# A helical minibinder against cytochrome c

The target is a cytochrome c from *Dyadobacter luteus*, a member of a family of heme proteins known for electron transfer. Its binding site consists mostly of loops, with small contributions from a helix and a strand.

Target sequence: MKSIILLVVAASTGLAALQSGDNDELAKSISRGRALYQTNCISCHMPEGEGMEAVYPPLAGSDFVQEDSTDKVIRVVKFGVQGEIVVNGQVYNGMMPELGLDSVQVADVINFIKNSWGNESEIKYTTPAMVVKVTK

The binder has 66 residues and approaches this site with two helices and their connecting loop.

Starting sequence: SKLEKMEETSKEHLPKKKEFVKTAKEKGYSEEFQQVVRNHYKQQVENYKKLVVEVKEERKRLGLPQ

Here is the predicted structure of the unmutated complex.
């Protein structure tokens, strides 16, 4: 009886510590990402991520952002994009320039975007290691 | 060419960006943000002027019509 309780407590404590550490690191990343958004993104995607109709896609409520389960958002932020993309059923045909952010900054701004404005993103926590792995 | 596509896209978007600048106040954006978008629009106009020149020079190098 005591051995089973001890194993459960130890496992629970270990899981809680890992979850707490990850949440703290994500919160710090989001805070840095907010500042990066203000400097690099807001003039196009607007203060609430609403974008500009027919010109700049929304980030708030974006299926492109929320449904990304691989590296689509990393690729756009890291390298920019030119040409046609579809967001919430609307076609956007333009250019997003390469912003010159390093891998930590790319991860931070993505974490802000994916966790802001009520977004329910499939990937909630992007790391610099994930960004480094994405090549052109 | 890539430069020609960039110029055409910029030409399409500039009137929409200008209209946004004109209507940002009535849409409820802060005065500080209104200044951000005015400055951004000014830069986008300058970028477009540079693109027009670059496309013209590219076409000249390739022997294409001006």
């Amino acid at each position: 009886m005591k051995s089973i309780i001890l194993l459960v407590v130890a496992a629970s404590t270990g899981l809680a510590a890992l979850q707490s550490g990850d949440n703290d690191e994500l919160a710090k990343s989001i805070s840095r990402g907010r500042a990066l958004y203000q400097t690099n993104c807001i003039s196009c995607h607007m203060p609430e991520g609403e974008g500009m109709e027919a010109v700049y896609p929304p980030l708030a409520g974006s299926d492109f952002v929320q449904e990304d389960s691989t590296d689509k958002v990393i690729r756009v932020v890291k390298f920019g994009v030119q040409g046609e993309i579809v967001v919430n059923g609307q076609v956007y045909n333009g250019m997003m320039p390469e912003l010159g952010l390093d891998s930590v900054q790319v991860a931070d701004v993505i974490n802000f975007i994916k966790n802001s404005w009520g977004n329910e993103s499939e990937i909630k926590y992007t790391t610099p290691a994930m960004v480094v792995k994405v090549t052109k | 060419s890539k430069l020609e596509k960039m110029e055409e896209t910029s030409k399409e978007h500039l009137p929409k960006k200008k209209e946004f600048v004109k209507t940002a106040k009535e849409k409820g954006y802060s005065e500080e943000f209104q200044q951000v978008v005015r400055n951004h629009y000014k830069q986008q106009v300058e970028n477009y002027k540079k693109l027009v020149v670059e496309v013209k020079e590219e076409r000249k190098r390739l022997g294409l019509p001006q």

Helix 1 runs past target residues Q82, G94 and M95, then the loop spanning M52 to Y56. The connecting loop meets the target's P47 and E50, while helix 2 faces its I42, S43, M46 and Y56. All structures and outcomes here are computed predictions, untested by experiment. Each design is compared with the parent sequence, meaning the best one so far.

## The surface from I42 to Y56

With F33Y, predicted binding is weaker. In helix 2, F33 rests against the target's nonpolar I42, M46 and P47. The added hydroxyl may fit poorly there, although the variant cannot be placed reliably enough to tell.

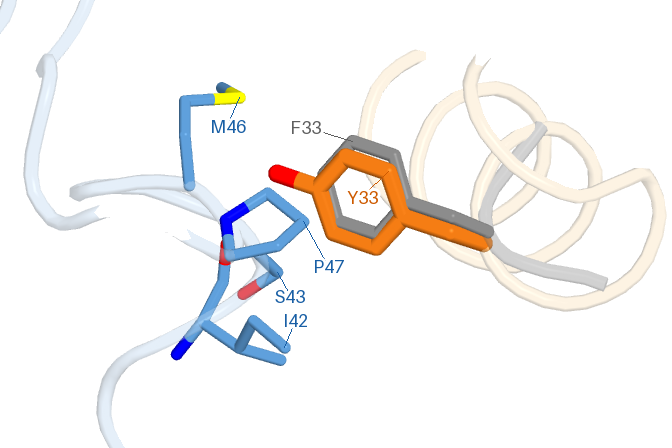
F33Y overlaid on the parent pose near target I42, M46 and P47, with the old side chain gray, the new one orange and target residues blue. Here and below, any dashes link polar atoms that lie close in one sampled model; only those that persist from model to model count as bonds in the text.

Together, K17G and H40F underperform severely in silico. Both original residues hydrogen-bond to target Y56, one from each helix, and neither new side chain can do so. Glycine may also loosen helix 1, but the pose is uncertain and the two effects cannot be separated.

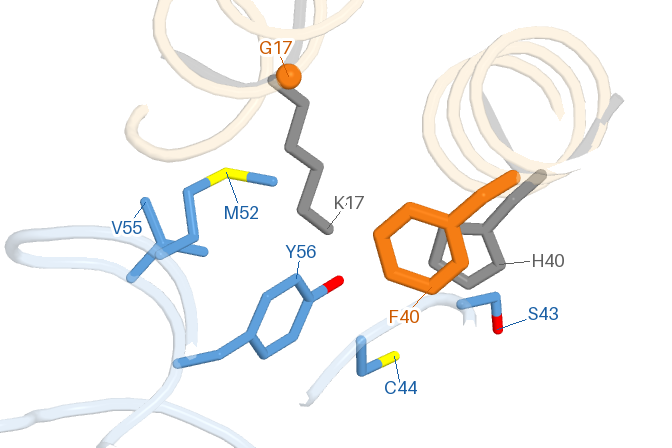
K17G and H40F overlaid on the parent pose near target S43, V55 and Y56.

Combining H13R with F20Y is expected to reduce affinity. Along helix 1, H13 touches target V55, and F20 lies against target M46 and M52. A charged arginine and a more polar ring may suit these hydrophobic partners less well, though no dependable complex emerges.

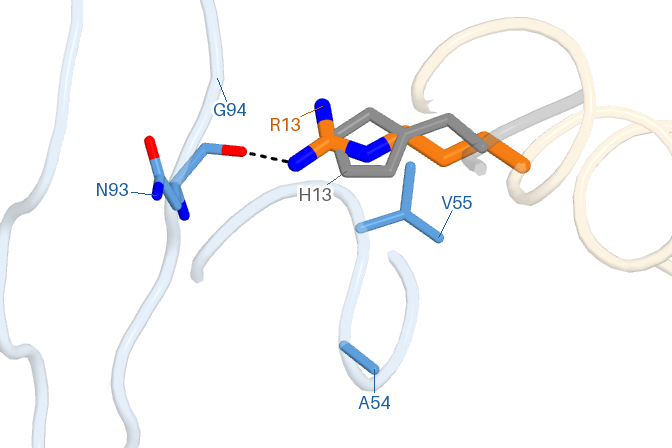
H13R beside target A54, V55, N93 and G94.

For V36Y, predicted affinity is much lower. The compact valine in helix 2 sits against target S43. The variant has no convincing placement, plausibly because an aromatic ring needs more room than this spot offers.

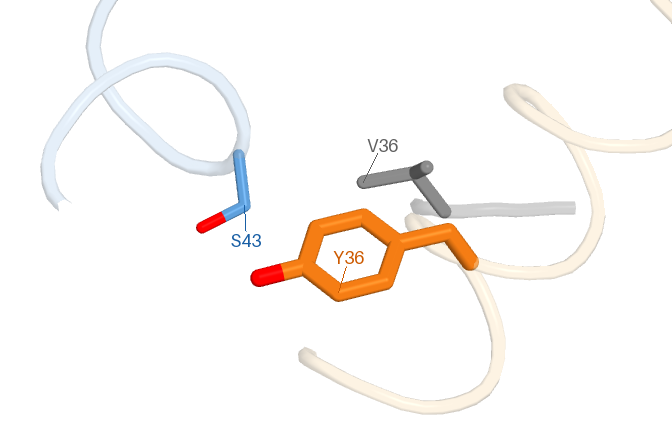
V36Y overlaid on the parent pose beside target S43.

The design carrying K16S and V37T underperforms in silico. K16 lies along target A54 and V55, whereas V37 only grazes target S43. Serine may sacrifice the packing of lysine's hydrocarbon stem, but without a reliable pose a contribution from the more polar threonine remains possible.

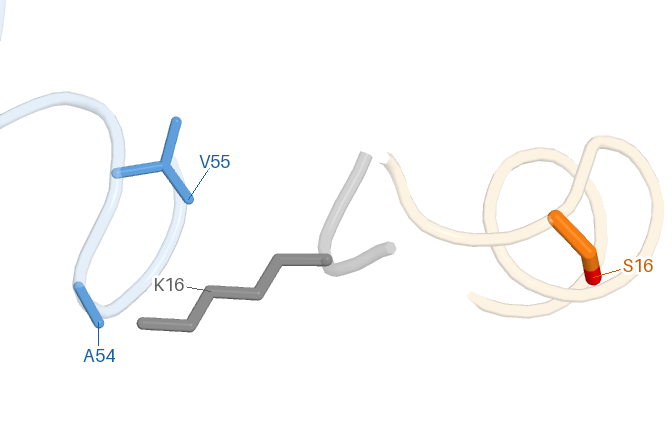
K16S overlaid on the parent pose near target A54 and V55.

F20Q alone weakens predicted binding. It exchanges the ring touching target M46 and M52 for a polar amide, leaving the binding geometry unresolved. Methionines often pack well against aromatic rings, which may explain the preference for phenylalanine. The starting sequence remains the parent.

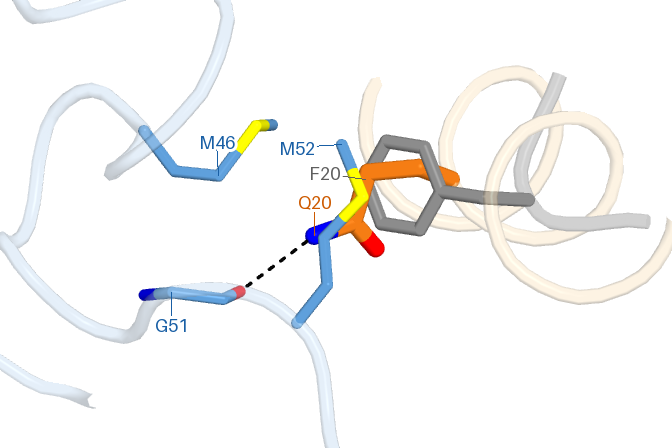
F20Q beside target M46, G51 and M52.

## Helix 1 and the regions around N93 and V55

With T9I and K17I, predicted binding is stronger. Where T9 touched only target G94, I9 also reaches N93 and M95. I17 gives up lysine's hydrogen bond to target Y56 and lies against M52 and V55. In helix 2, V37 gains contact with target M46, and H40 settles against target Y56. Better nonpolar packing probably outweighs the lost bond, although neither change is tested alone. Both enter the parent sequence.

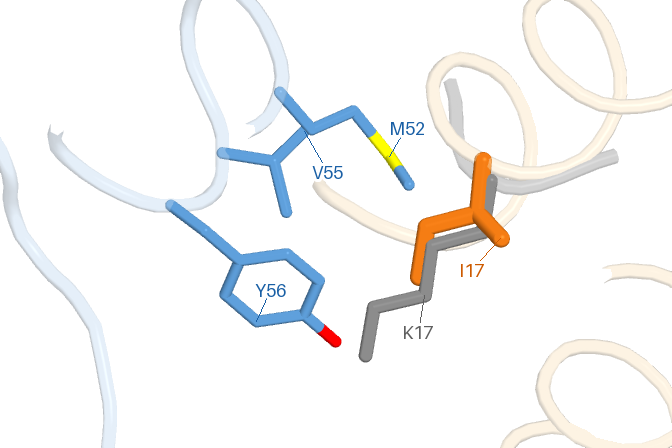
K17I beside target M52, V55 and Y56.

Predicted affinity is lower for I9S with S10L. S9 hydrogen-bonds to the backbone of target N93 but loses isoleucine's broader packing. L10 finds no lasting partner, where serine had brushed target M95. Other contacts also lapse, including that of I17 with target M52, suggesting that the new bond does not repay the lost packing.

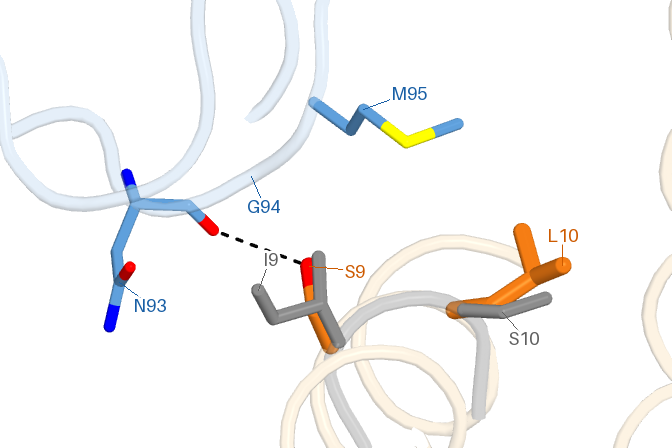
I9S and S10L near target N93, G94 and M95.

Pairing I17F with H40F is expected to reduce affinity sharply. In the parent, I17 meets target M52 and V55, and H40 hydrogen-bonds to target Y56. The phenylalanines cannot supply that bond and may crowd the site, though their arrangement is uncertain.

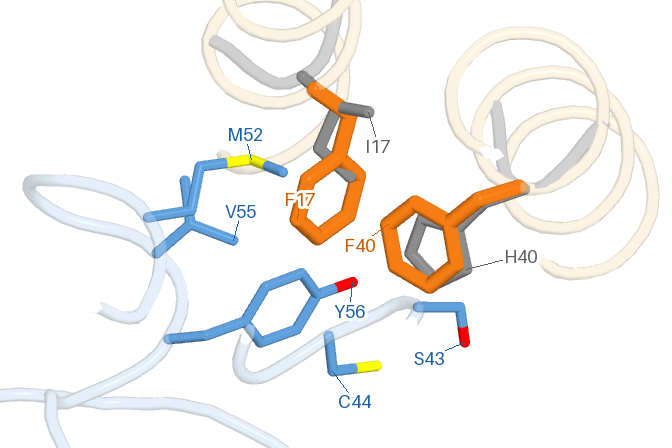
I17F and H40F overlaid on the parent pose near target S43, M52, V55 and Y56.

K16L outperforms the parent sequence in silico by a wide margin. Lysine touched target A54 and V55, while leucine touches only V55, and binder V37 loses target M46. The contacts alone therefore do not explain the gain. Leucine favors helices and may provide a better, uncharged partner for the target's valine. The change is carried forward.

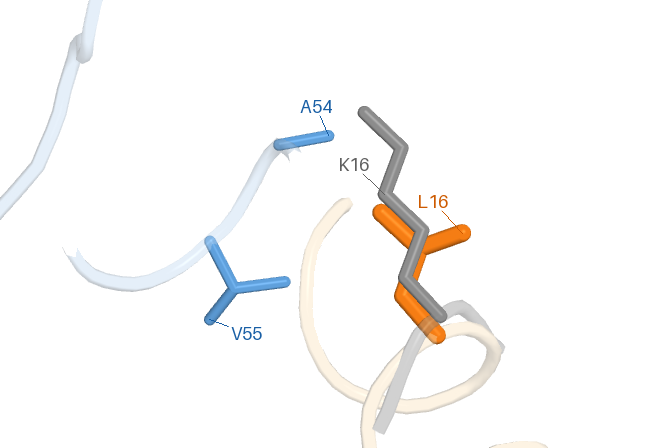
K16L beside target A54 and V55.

## The connecting loop, helix 2 and their neighbors

I17M with Y29D makes predicted binding much weaker. In the current parent, I17 contacts target M52, V55 and Y56, while loop residue Y29 covers target P47 and hydrogen-bonds to E50. Aspartate removes the ring and may be repelled by that glutamate. With no trustworthy pose, the share due to the flexible methionine is unknown.

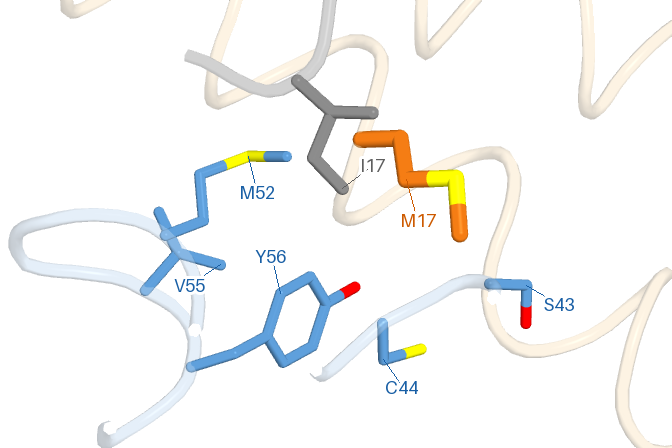
I17M near target M52, V55 and Y56.

Predicted affinity is also far lower with Y29N and V36F, and the binder's position becomes uncertain. Asparagine is probably too short to reproduce tyrosine's contacts with target P47 and E50. Phenylalanine brings bulk against target S43, much as V36Y did.

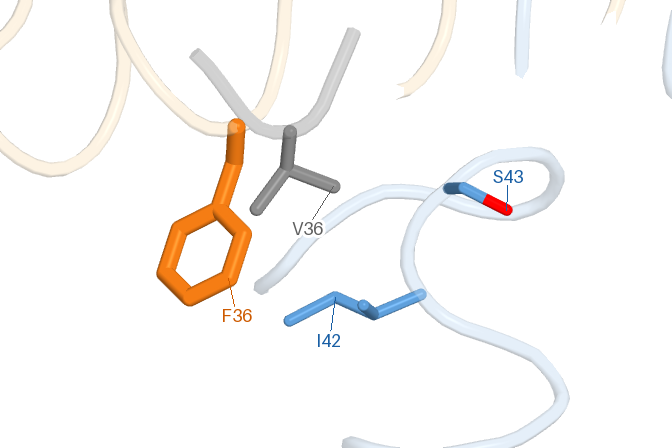
V36F overlaid on the parent pose near target I42 and S43.

I9V with F33N leaves predicted binding essentially unchanged. V9 still touches target N93, by now the only steady partner of I9. N33 keeps target P47 but loses I42 and M46, and binder I17 loses target M52. Binder Y29 and V37 both gain contact with M46, perhaps compensating for the missing ring. The parent sequence is retained.

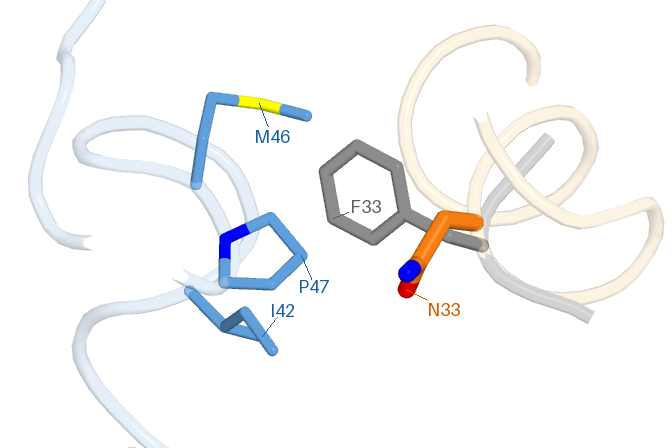
F33N beside target I42, M46 and P47.

When I9V is instead paired with H40Q, the design underperforms greatly in silico and cannot be positioned reliably. Because valine was tolerated in the preceding design, suspicion falls on H40Q. Glutamine can form hydrogen bonds, but may not reproduce the fit of histidine's ring against target S43 and Y56.

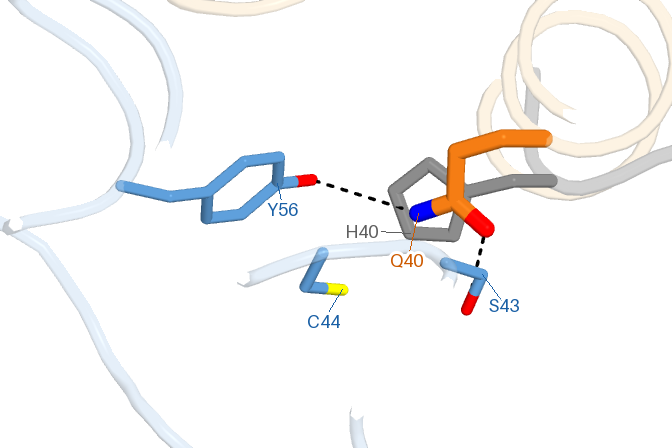
H40Q near target S43, C44 and Y56.

L16Y with H40N is expected to reduce affinity greatly. Y16 touches target A54 as well as V55, but N40 keeps only target S43, losing both the packing and the hydrogen bond with Y56. Binder I17 also loses that tyrosine, and K2 loses target Q82. Disengagement from Y56 is a likely cause, though removing L16 may contribute.

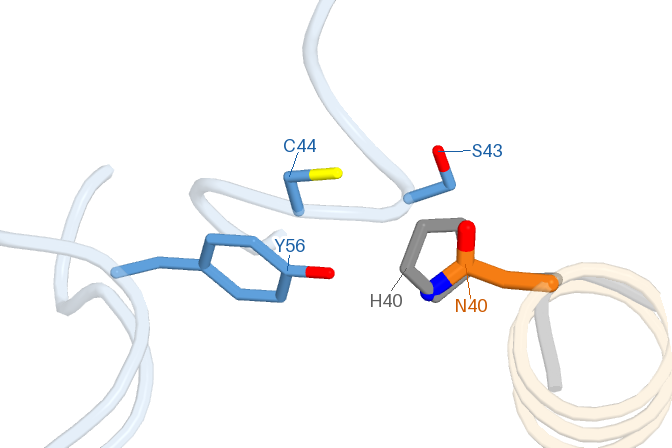
H40N near target S43, C44 and Y56.

## The periphery and the region around Q82

With E8P and T23N, predicted affinity is higher. Neither helix 1 position has a persistent target contact before or after, so the contacts offer no explanation. Proline usually disturbs a helix and might subtly reshape this one, but that is conjecture. Both changes join the parent sequence.

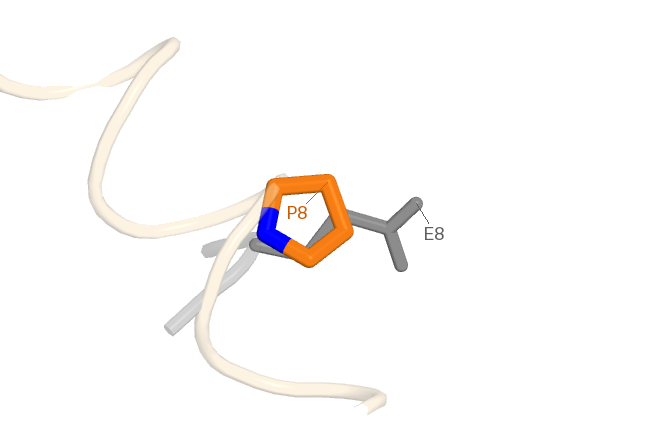
E8P, with no target residue near enough to be drawn.

K49E performs about as well as its parent in silico. This charge reversal in helix 2 involves no steady target contact, which may explain its neutrality, although binder I17 loses touch with target Y56. It is not adopted.

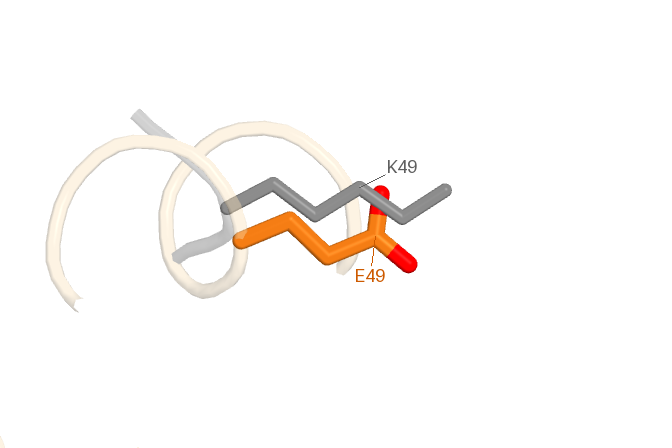
K49E, with no target residue close enough to appear.

Predicted binding is weaker with K5L and I9M. Position 5 only skims target Q82 in either form, while M9 keeps target N93 and adds G94. These contacts do not account for the decline, which might reflect methionine's flexibility or an exposed leucine.

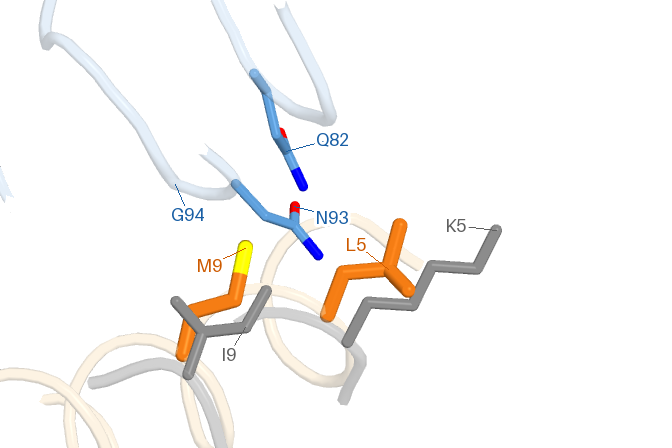
K5L and I9M near target Q82, N93 and G94.

The combination of I9Q and F33L underperforms in silico. Q9 adds hydrogen bonds to target Q82 and N93 and contact with G94. L33 keeps target M46 and P47 but loses I42, while binder Y29 gains M46. The new bonds may not repay the cost of removing water from glutamine, although either change could be responsible.

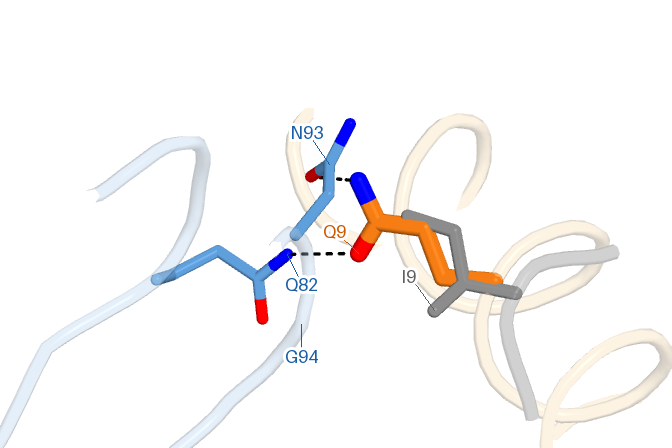
I9Q beside target Q82, N93 and G94.

## The interface as a whole

The best design carries E8P, T9I, K16L, K17I and T23N. Its complex is modelled with confidence, and its predicted binding is much stronger than that of the starting sequence.

Final sequence: SKLEKMEPISKEHLPLIKEFVKNAKEKGYSEEFQQVVRNHYKQQVENYKKLVVEVKEERKRLGLPQ

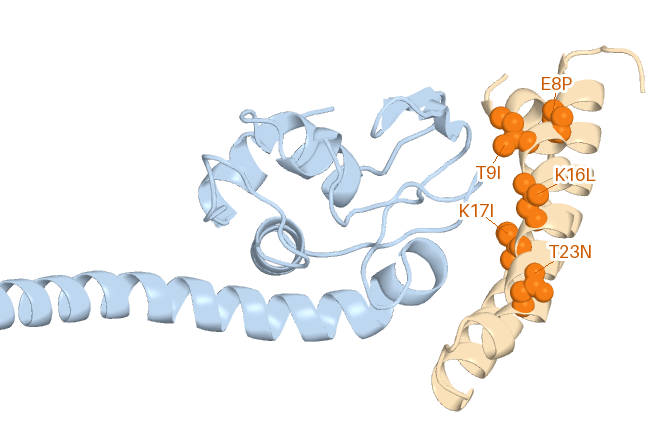
The final complex, with the target pale blue, the binder pale orange and side chains that differ from the start shown as orange spheres.

The predictions favor a nonpolar face on helix 1: leucine at 16 against target V55, isoleucine at 17 against M52, V55 and Y56, and phenylalanine at 20 against M46 and M52. Of the gains, only that of L16 is isolated. Binder H13 also meets V55, while K2 and M6 hold target Q82. At position 9, a branched nonpolar residue beside target N93 appears preferable to a polar or longer one.

Elsewhere, the models favor tyrosine at 29 for target P47 and E50, compact valine at 36 against S43, and histidine at 40 to hydrogen-bond with Y56. The evidence for Y29 and H40 comes from paired changes, but every design replacing either has far lower predicted affinity. Binder F33 covers target I42, M46 and P47, though asparagine is tolerated there alongside I9V. The predictions argue against aromatic bulk at 36, tyrosine at 33, added polarity at 20, and trading nonpolar packing on helix 1 for extra hydrogen bonds.